Reading an Antibody Interface on an Arginine-Rich Protein Surface

Let's begin with a tryptophan. It sits on a helix of our target, broad, flat and exposed, with arginines crowded around it. The target is a DUF4031 domain-containing protein from Cupriavidus sp. USMAA2-4, and the binder is an antibody Fv, with chains VH and VL. Every structure and every outcome here is computed, not measured: each comes from comparing a prediction model's scores for the interfaces.

The target: MAIYVDDECIPWRGKQWCHLVADSLTELHEFARRLGLRRTWFQERSVYPHYDVTVSVRDKALTLGASMGDRSTIITCAKQLKAELYAERIAVPQS

The starting antibody: VH: QVQLKESGPGLVAPSQSLSITCTVSGFSLTSYDDNWVRQPPGKGLEWLGMIEYNGYKAYNSALKSRLSISKDNSKSQVFLKMNSLHTDDTARYYCAREDRYYMGYWGQGTTLTVSS VL: DIQMTQSPASLSASVGETVTITCRASGNIFEFLAWYQQKQGKSPQLLVYYGSSLADGVPSRFSGSGSGTQYSLKINSLQPEDFGSYYCQHVYHDLTTFGGGTKLEIK

This is the structural model for those sequences.
Amino acid sequence: MAIYVDDECIPWRGKQWCHLVADSLTELHEFARRLGLRRTWFQERSVYPHYDVTVSVRDKALTLGASMGDRSTIITCAKQLKAELYAERIAVPQS
Amino acid sequence: QVQLKESGPGLVAPSQSLSITCTVSGFSLTSYDDNWVRQPPGKGLEWLGMIEYNGYKAYNSALKSRLSISKDNSKSQVFLKMNSLHTDDTARYYCAREDRYYMGYWGQGTTLTVSS
Amino acid sequence: DIQMTQSPASLSASVGETVTITCRASGNIFEFLAWYQQKQGKSPQLLVYYGSSLADGVPSRFSGSGSGTQYSLKINSLQPEDFGSYYCQHVYHDLTTFGGGTKLEIK
């Protein structure tokens, strides 16, 4: 199980935001729930699927076992999540 | 346009059960979480519970033994059921759509009076 | 469960004054806090979300601040339409609670 957060600290609406990603959707959603986030906050339709977290939530994530990830690690995880989301759609072709 | 509308019985006797329906339009219950909140006359807001887009439910811990929330996604309806009513359950009952980090859309509410 | 303690319960002020309403959480809510205004006979309306982000269409005289367990709503230069009730709410985890409310009345 590998959960990553970054140190982008992107300013938006008065907060500093970082990204939370993981090796799989299951690991990501389970960890996000432990972190206090709701599943509907997942950025499923982003080019790079992720949860947004503030610096304070990122610090909690590190305490719970997440690792700092560099940009290439974050993007690699997000691409894997995107592929998993696409595979789920193909597995249920008539919705 | 996003709209939520609560409908319920208005007046119920103590020890009976309450059933309130929230009918939504302008969005899908498969994409948003729905919350229930009540407000006794002249008093503050009290969160009752929620049902997530995927059917997961959470309840106010003080009331959870008496509450049940369910929905029918195809009918765009969310249901609140409360058993063993007391006069203290007299309140205006709201449903609200959760937008990320807040409740952005509220119904007008429906009044329940619990009286003999 | 995280409890929200909101103060004051009621507040009298004049148009043009600045007021501050506070909420204390019984545990860290990581700025997952919203503020609502409720005018008599109406549903609540969002003012501030995520502790300090102003909702669209809300006048800039409103501001939210805080972190950890301590949060505040400040209203600068009160206007006649600002009188009513105010509530904080945490949205941390799948359980949420409202503060007890603050009734803001004209002096």
């Amino acid at each position: 199980m590998a959960i990553y957060v970054d140190d982008e600290c992107i300013p938006w609406r008065g907060k500093q935001w970082c990204h939370l990603v993981a090796d799989s959707l299951t690991e990501l959603h389970e960890f996000a729930r432990r972190l206090g986030l709701r599943r509907t906050w997942f950025q499923e339709r982003s080019v790079y699927p992720h949860y947004d977290v503030t610096v304070s939530v990122r610090d909690k994530a590190l305490t719970l076992g997440a690792s700092m990830g560099d940009r290439s690690t974050i993007i690699t995880c997000a691409k894997q999540l995107k592929a998993e989301l696409y595979a789920e759609r193909i597995a249920v072709p008539q919705s | 346009q996003v709209q939520l509308k609560e409908s319920g019985p208005g007046l119920v006797a103590p020890s009976q059960s309450l059933s309130i329906t929230c009918t939504v339009s302008g969005f899908s219950l498969t994409s948003y979480d729905d919350n229930w909140v009540r407000q006794p006359p002249g008093k503050g807001l009290e969160w009752l519970g929620m049902i997530e887009y995927n059917g997961y439910k959470a309840y106010n811990s003080a009331l959870k033994s008496r509450l049940s929330i369910s929905k029918d996604n195809s009918k765009s309806q969310v249901f609140l059921k409360m058993n063993s009513l007391h006069t203290d359950d007299t309140a205006r009952y709201y449903c609200a759509r959760e937008d990320r980090y807040y409740m952005g859309y509220w119904g007008q509410g429906t009044t329940l009076t619990v009286s003999s | 469960d995280i409890q929200m303690t909101q103060s004051p319960a009621s507040l009298s002020a004049s148009v043009g004054e600045t007021v501050t309403i506070t909420c204390r959480a019984s545990g860290n809510i990581f700025e997952f806090l919203a503020w609502y205004q409720q005018k008599q006979g109406k549903s609540p309306q969002l003012l501030v979300y995520y502790g300090s982000s102003l909702a669209d269409g809300v006048p800039s005289r409103f501001s939210g601040s805080g972190s950890g367990t301590q949060y505040s709503l400040k209203i600068n230069s009160l206007q006649p339409e600002d009188f009513g009730s105010y509530y904080c709410q945490h949205v941390y985890h799948d359980l949420t609670t409202f503060g007890g409310g603050t009734k803001l009345e004209i002096k």

Residues are numbered straight along each chain, not by an antibody scheme. Our tryptophan is W41. R33, R38 and R39 lie close by, and a strand region supplies W12, K15 and W17. So the site offers two things: positive charge and aromatic surface. In the starting model, E98 in VH CDR-H3 pairs with R38, while F32 in VL CDR-L1 lies against W41. As each candidate comes up, try to guess its fate.

1. The first candidate carries VH R100→D and VL S53→K/L54→I. It is predicted to bind much more weakly, so the starting design stays. R100, in CDR-H3, covers W41 and hydrogen-bonds Q43. In CDR-L2, the S53 side chain hydrogen-bonds the backbone of R13, and L54 only grazes that residue. With all three changed, the model finds no placement it trusts. One likely factor is K53, which brings positive charge towards R13, but the mutations aren't separated.

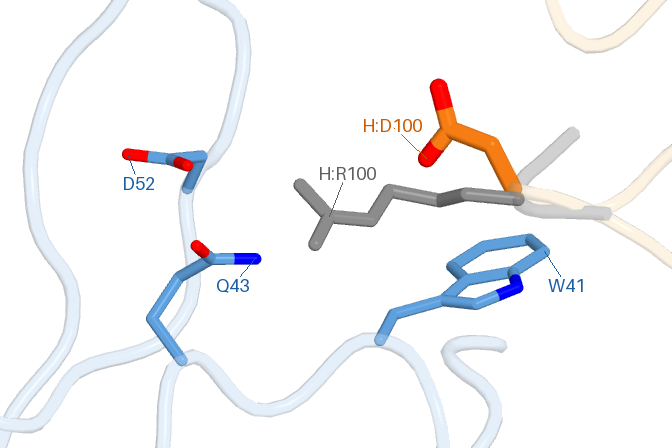
VH R100→D laid onto the earlier design's pose, with the old side chain in gray, the new one in orange and target residues W41, Q43 and D52 in blue. Only one of the repeated predictions is pictured each time, with dashes for its possible hydrogen bonds; the discussion ignores those that don't recur across predictions.

2. Next come VH Y56→E with VL Y49→P/D94→A. This set is expected to hurt badly, and we keep the starting design. Y56, in CDR-H2, rests against R33. Y49, in the VL framework, touches and hydrogen-bonds R13, and D94, in CDR-L3, forms a salt bridge with R33. None of these contacts can be placed reliably afterwards. Alanine has no charge to offer R33, which may be part of the cost, though we can't divide the blame.

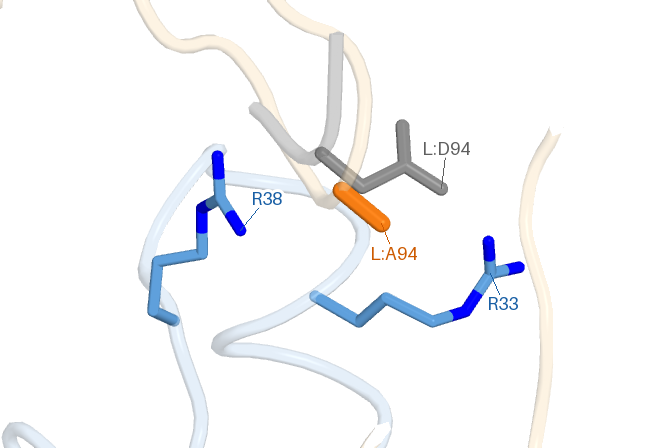
VL D94→A, with target residues R33 and R38.

3. Now a single mutation, VH S31→D in CDR-H1. The prediction is essentially unchanged, and the best design so far stands. Serine only brushes T40, and so does aspartate. The new charge probably finds no firm partner here.

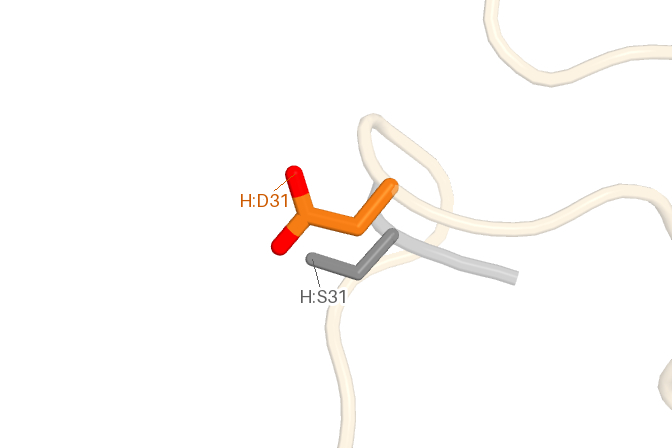
VH S31→D, with no target residue close enough to be drawn.

4. VH E98→R, also alone, is predicted to bind far more weakly, so E98 stays. This is the CDR-H3 glutamate whose salt bridge holds R38. Arginine reverses its charge, and the model loses confidence in the whole arrangement. The natural inference is repulsion: positive now faces positive.

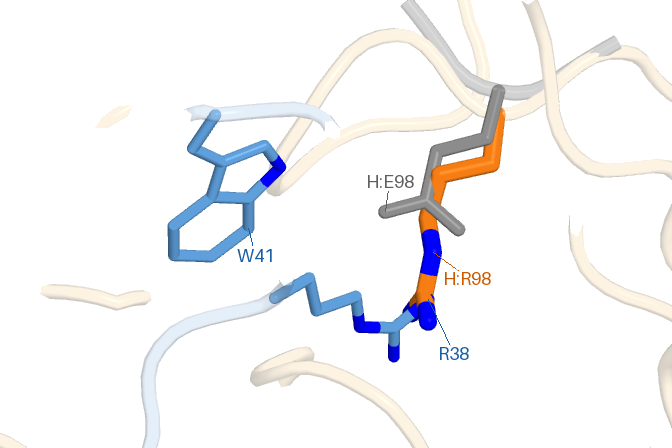
VH E98→R laid onto the earlier design's pose, with target residues R38 and W41.

5. This candidate pairs VL Y50→L with VL Y92→S, and it is predicted to bind much more tightly. It becomes the best design so far. In CDR-L2, Y50 touches K15, W17 and T54 and hydrogen-bonds T54. L50 keeps the backbone hydrogen bond to K15 and its contact with W17, but gives up the rest. In CDR-L3, Y92 touches L35 and G36 and hydrogen-bonds K60 and the backbone of L35; S92 has just a backbone hydrogen bond to R38. Nearby, V91 now reaches R38 and W41, and H93 hydrogen-bonds R33. Perhaps the smaller side chains let the neighbouring loop sit better, but the two mutations are not tested apart.

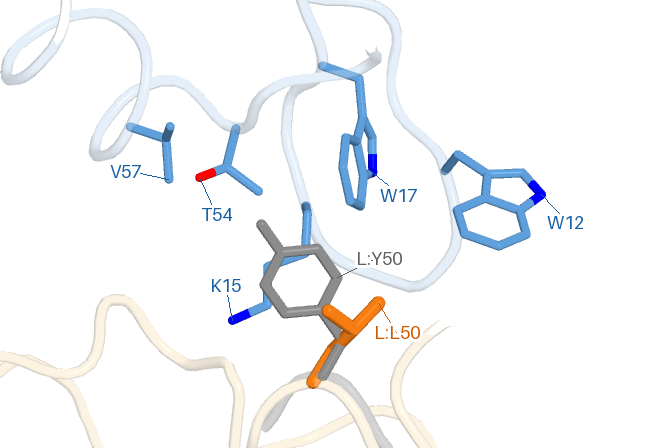
VL Y50→L, with target residues W12, K15, W17, T54 and V57.

6. VL L95→T makes almost no predicted difference, so L95 remains. Leucine, in CDR-L3, barely meets R38, whereas threonine's backbone hydrogen-bonds it. Meanwhile VH Y56 loses a hydrogen bond to R33. One gain and one loss may simply cancel.

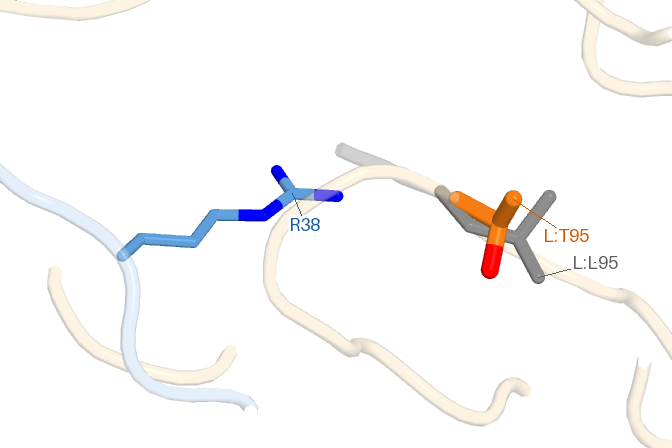
VL L95→T, with target residue R38.

7. VL S53→Y, on its own, is predicted to bind more tightly and is carried forward. Serine makes one hydrogen bond, to the backbone of R13. Tyrosine spreads over W12, R13, K15 and W17, hydrogen-bonding W17 and the backbone of W12. L54 gains a backbone hydrogen bond to R13. There is a price: VH Y101 leaves W17, and VL D56 loses its salt bridge with R13. Still, a large aromatic ring with a polar end plausibly suits this mix of tryptophan and positive charge.

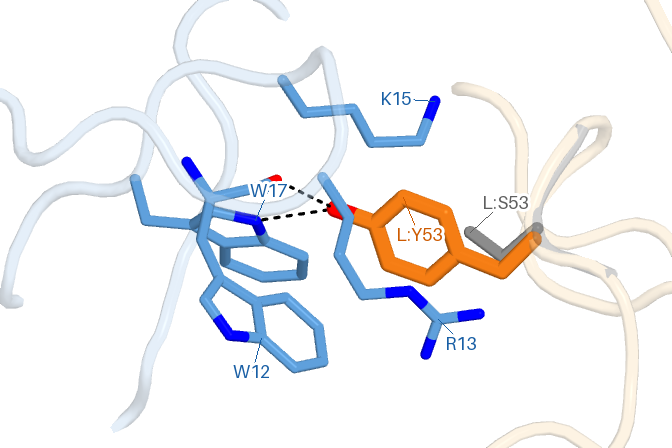
VL S53→Y, with target residues W12, R13, K15 and W17.

8. VH E98→D joins VL S92→T, and the pair is expected to hurt. The best design so far is kept. The contacts hardly explain why: D98 still touches and pairs with R38, and T92 keeps the backbone hydrogen bond to R38. Only H93 shifts, from the side chain of R33 to its backbone. Aspartate is shorter than glutamate, so its grip may be poorer, but that is a guess.

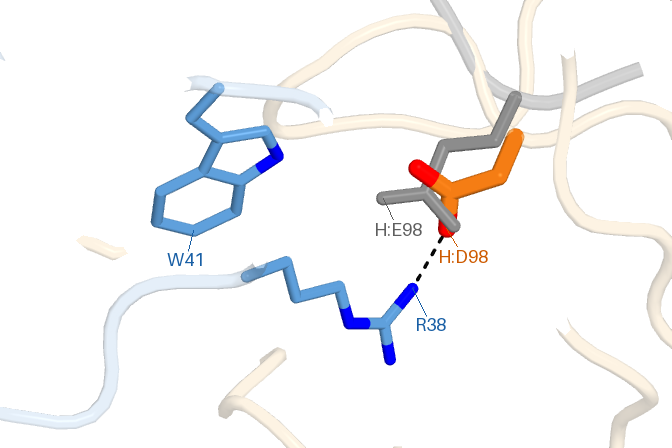
VH E98→D, with target residues R38 and W41.

9. Three mutations arrive together: VH S31→D and VL Y53→S/V91→Q. They are predicted to bind more weakly and are dropped. D31 does gain a salt bridge with R45, and Q91 still covers R38 and W41. S53, however, returns to its single hydrogen bond with the backbone of R13. Y101 regains W17, D56 regains R13, and S52 hydrogen-bonds K15, yet the prediction still falls. Losing the broad tyrosine surface is the likeliest reason, in line with S53→Y tested alone.

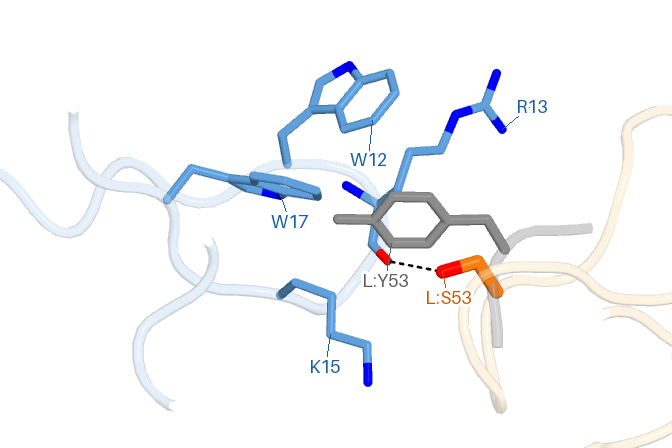
VL Y53→S, with target residues W12, R13, K15 and W17.

10. In CDR-L1, VL E31→P/F32→L is predicted to bind far more weakly, and neither mutation is kept. E31 forms a salt bridge with K15, while F32 lies against L37, W41 and V57. The model can't settle the altered loop on the target. Proline carries no charge for K15 and leucine no aromatic ring for W41, so both losses could matter.

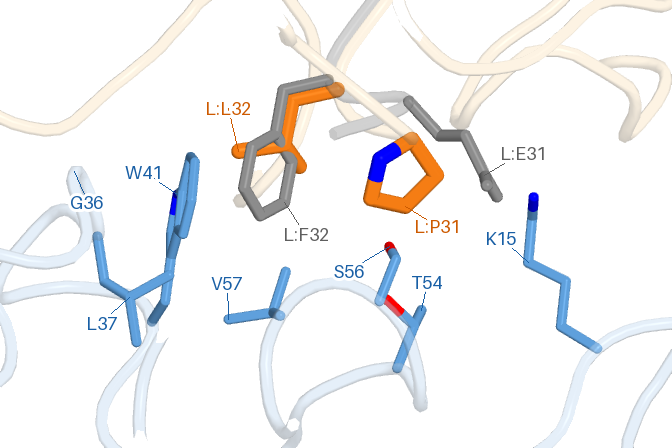
VL E31→P/F32→L laid onto the earlier design's pose, with target residues K15, G36, L37, W41, T54, S56 and V57.

11. VH D33→N/Y53→D comes with VL F30→Y. The set is expected to help, and it becomes the best design so far. N33 keeps the hydrogen bond to T40 and now also rests against it. VH D53 swaps an aromatic contact with R39 for a salt bridge, and stays against T40. VL Y30 adds V57 to the S56 and K60 already touched by F30, and R100 gains a hydrogen bond to the backbone of W41. Opposite charge at R39 is one plausible benefit, but the set has to share the credit.

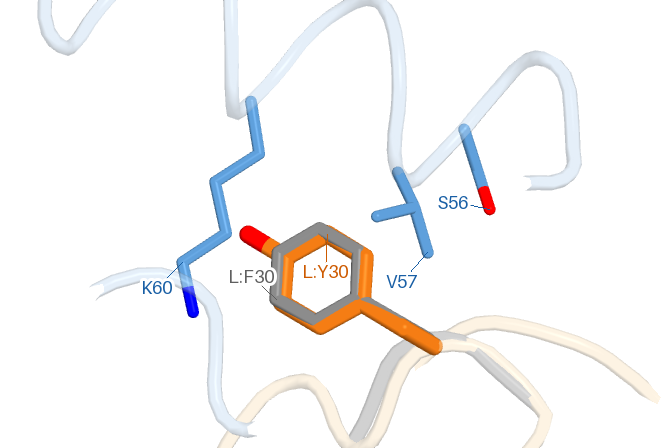
VL F30→Y, with target residues S56, V57 and K60.

12. VH D53→N/Y56→F with VL V91→I leaves the prediction about level, so nothing changes. N53 keeps T40 but loses the salt bridge with R39, and R100 loses its hydrogen bond to W41's backbone. Residue 56 has no steady contact either way, and I91 covers R38 and W41 just as valine does. Why those losses cost so little isn't clear from the contacts. The D53 salt bridge may be worth less than it looks.

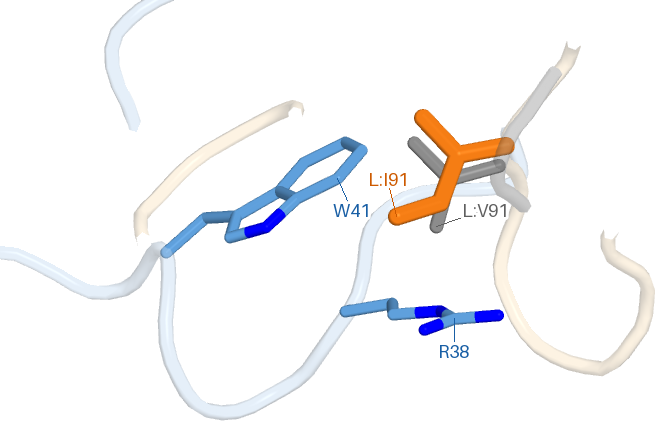
VL V91→I, with target residues R38 and W41.

13. Phenylalanine now enters three times, as VH M50→F/N54→F and VL L50→F. The candidate is predicted to bind more weakly and is set aside. VH F50 still meets R38, F54 gains R39, and VL F50 covers K15, W17 and T54. But VL F50 loses the backbone hydrogen bond to K15, D53 loses R39, and R100 loses the backbone of W41. More contact surface isn't enough here; the added bulk may disturb the polar contacts.

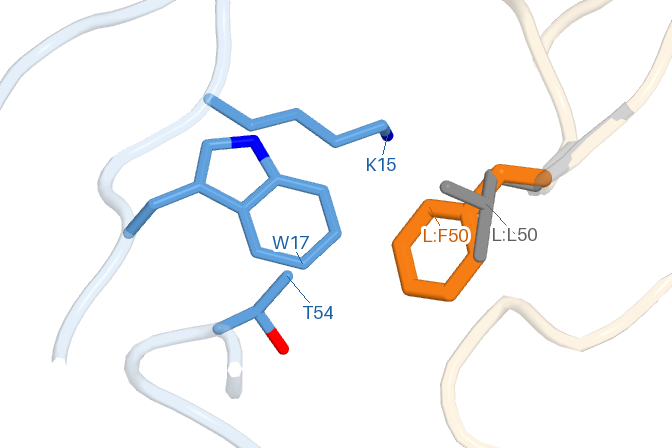
VL L50→F, with target residues K15, W17 and T54.

14. VH N33→S/E98→K is expected to hurt badly, and the best design so far holds. N33 hydrogen-bonds T40, and E98 pairs with R38. Neither contact survives in a placement the model trusts. Lysine puts positive charge against R38, as arginine did, so repulsion is again the likely problem; the share owed to N33→S is unknown.

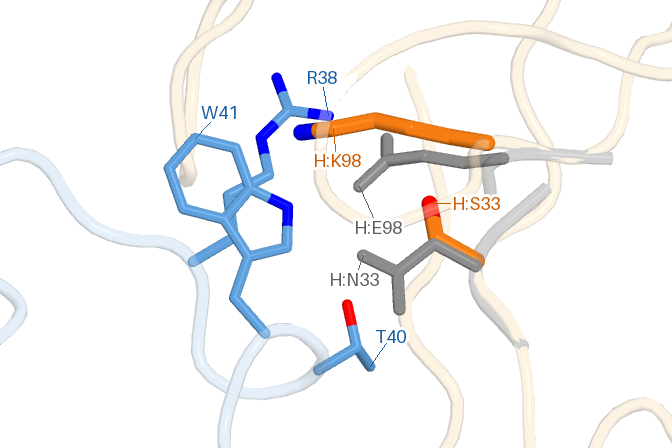
VH N33→S/E98→K laid onto the earlier design's pose, with target residues R38, T40 and W41.

15. VL S92→T returns, this time alone, and the predicted binding hardly moves. S92 stays. Both residues use their backbone to hydrogen-bond R38, so the small side-chain change probably matters little. That shifts suspicion for the earlier pair towards E98→D.

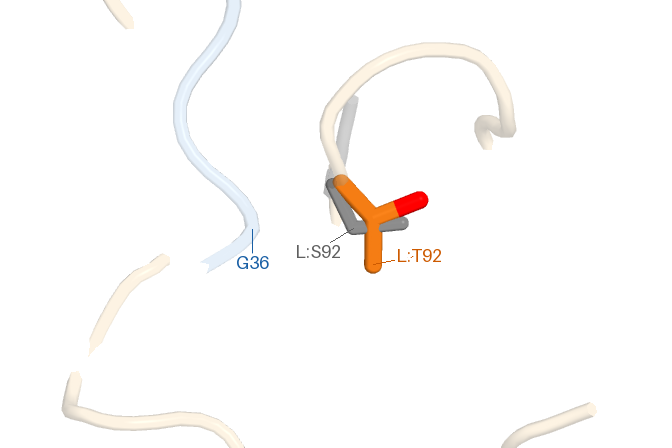
VL S92→T, with target residue G36.

16. VH Y101→H is combined with VL Y30→G/F32→Y. Predicted binding drops sharply, and all three are rejected. H101 still meets W41, and Y32 keeps L37, W41 and V57. G30, by contrast, just skims S56 and V57 and no longer reaches K60, while R100 loses its hydrogen bond to the backbone of W41. The missing side chain at position 30 is the clearest suspect, though not an isolated one.

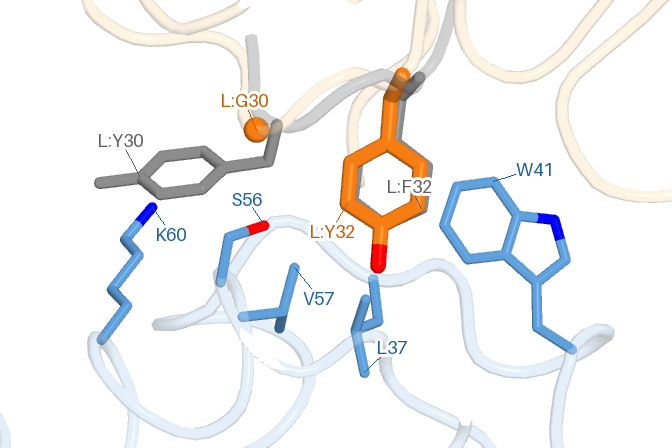
VL Y30→G/F32→Y, with target residues L37, W41, S56, V57 and K60.

17. VH Y101→G and VL Y53→L are together expected to hurt badly, so both tyrosines remain. G101 has almost nothing to place against W41. L53 still covers W12, R13 and K15, but loses W17 and both hydrogen bonds. New hydrogen bonds, from R100's backbone to W41 and from S52 to K15, don't make up for it. Both mutations remove an aromatic ring beside tryptophan, a probable shared cause.

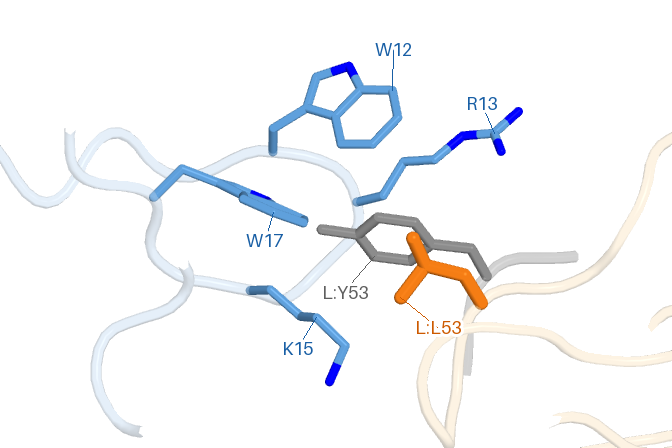
VL Y53→L, with target residues W12, R13, K15 and W17.

18. VH N54→R comes with VL Y30→W/E31→Q, and the candidate is predicted to bind much more weakly. It is not adopted. R54 pairs with E44 but crowds R39 with like charge. W30 moves to D59 and K60, leaving S56 and V57, and Q31 gives up the salt bridge with K15. F32 also loses W41, and D53 loses R39. R100 gains a salt bridge with D52, without rescuing the prediction. Unfavourable charge changes probably contribute.

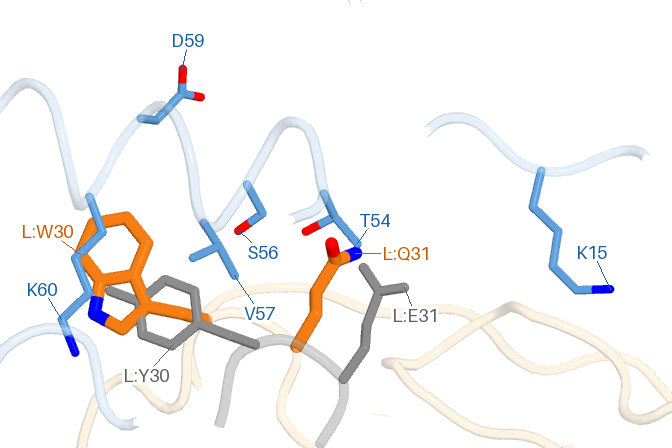
VL Y30→W/E31→Q, with target residues K15, T54, S56, V57, D59 and K60.

The overall best is therefore the candidate from paragraph 11. It carries VH D33→N/Y53→D and VL F30→Y/Y50→L/S53→Y/Y92→S, and is predicted to bind far more tightly than the starting design.

The final antibody: VH: QVQLKESGPGLVAPSQSLSITCTVSGFSLTSYNDNWVRQPPGKGLEWLGMIEDNGYKAYNSALKSRLSISKDNSKSQVFLKMNSLHTDDTARYYCAREDRYYMGYWGQGTTLTVSS VL: DIQMTQSPASLSASVGETVTITCRASGNIYEFLAWYQQKQGKSPQLLVYLGSYLADGVPSRFSGSGSGTQYSLKINSLQPEDFGSYYCQHVSHDLTTFGGGTKLEIK

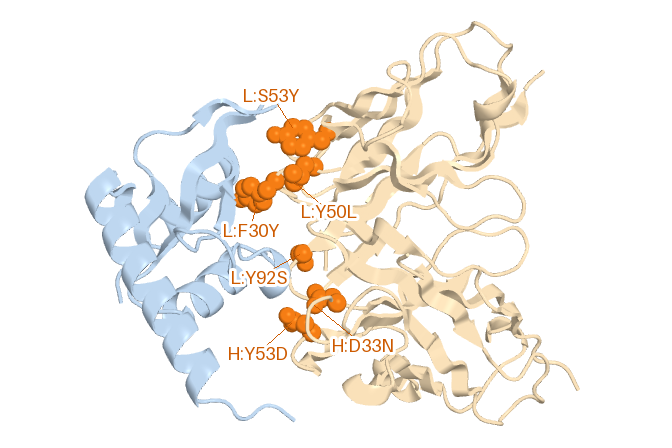
The whole final complex, with the target in pale blue, the binder in pale orange and the side chains that differ from the start as orange spheres.

So what does this target want from a binder? The predictions favor negative charge facing its arginines and lysine, and aromatic rings beside its tryptophans. The firmest lesson is VH 98: keep glutamate against R38. Arginine alone is predicted to be very costly, lysine fails in company, and even aspartate looks poorer. VL 53 favors tyrosine over W12 and W17; serine and leucine both appear in weaker candidates.

Other positions are less certain, because their mutations came in groups. The predictions favor glutamate at VL 31 for K15, an aromatic residue at VL 32 for W41, and tyrosine at VL 30, where glycine and tryptophan both sit in poor sets. They also favor keeping VH R100 and Y101 around W41, and asparagine at VH 33 for T40. At VL 50, leucine looks better than a bulkier ring.

Some positions seem forgiving: VL 92 accepts serine or threonine, VL 95 leucine or threonine, and VH 31 changes little alone. What to avoid is new positive charge near the arginines, lost aromatic surface beside the tryptophans, and bulk added for its own sake.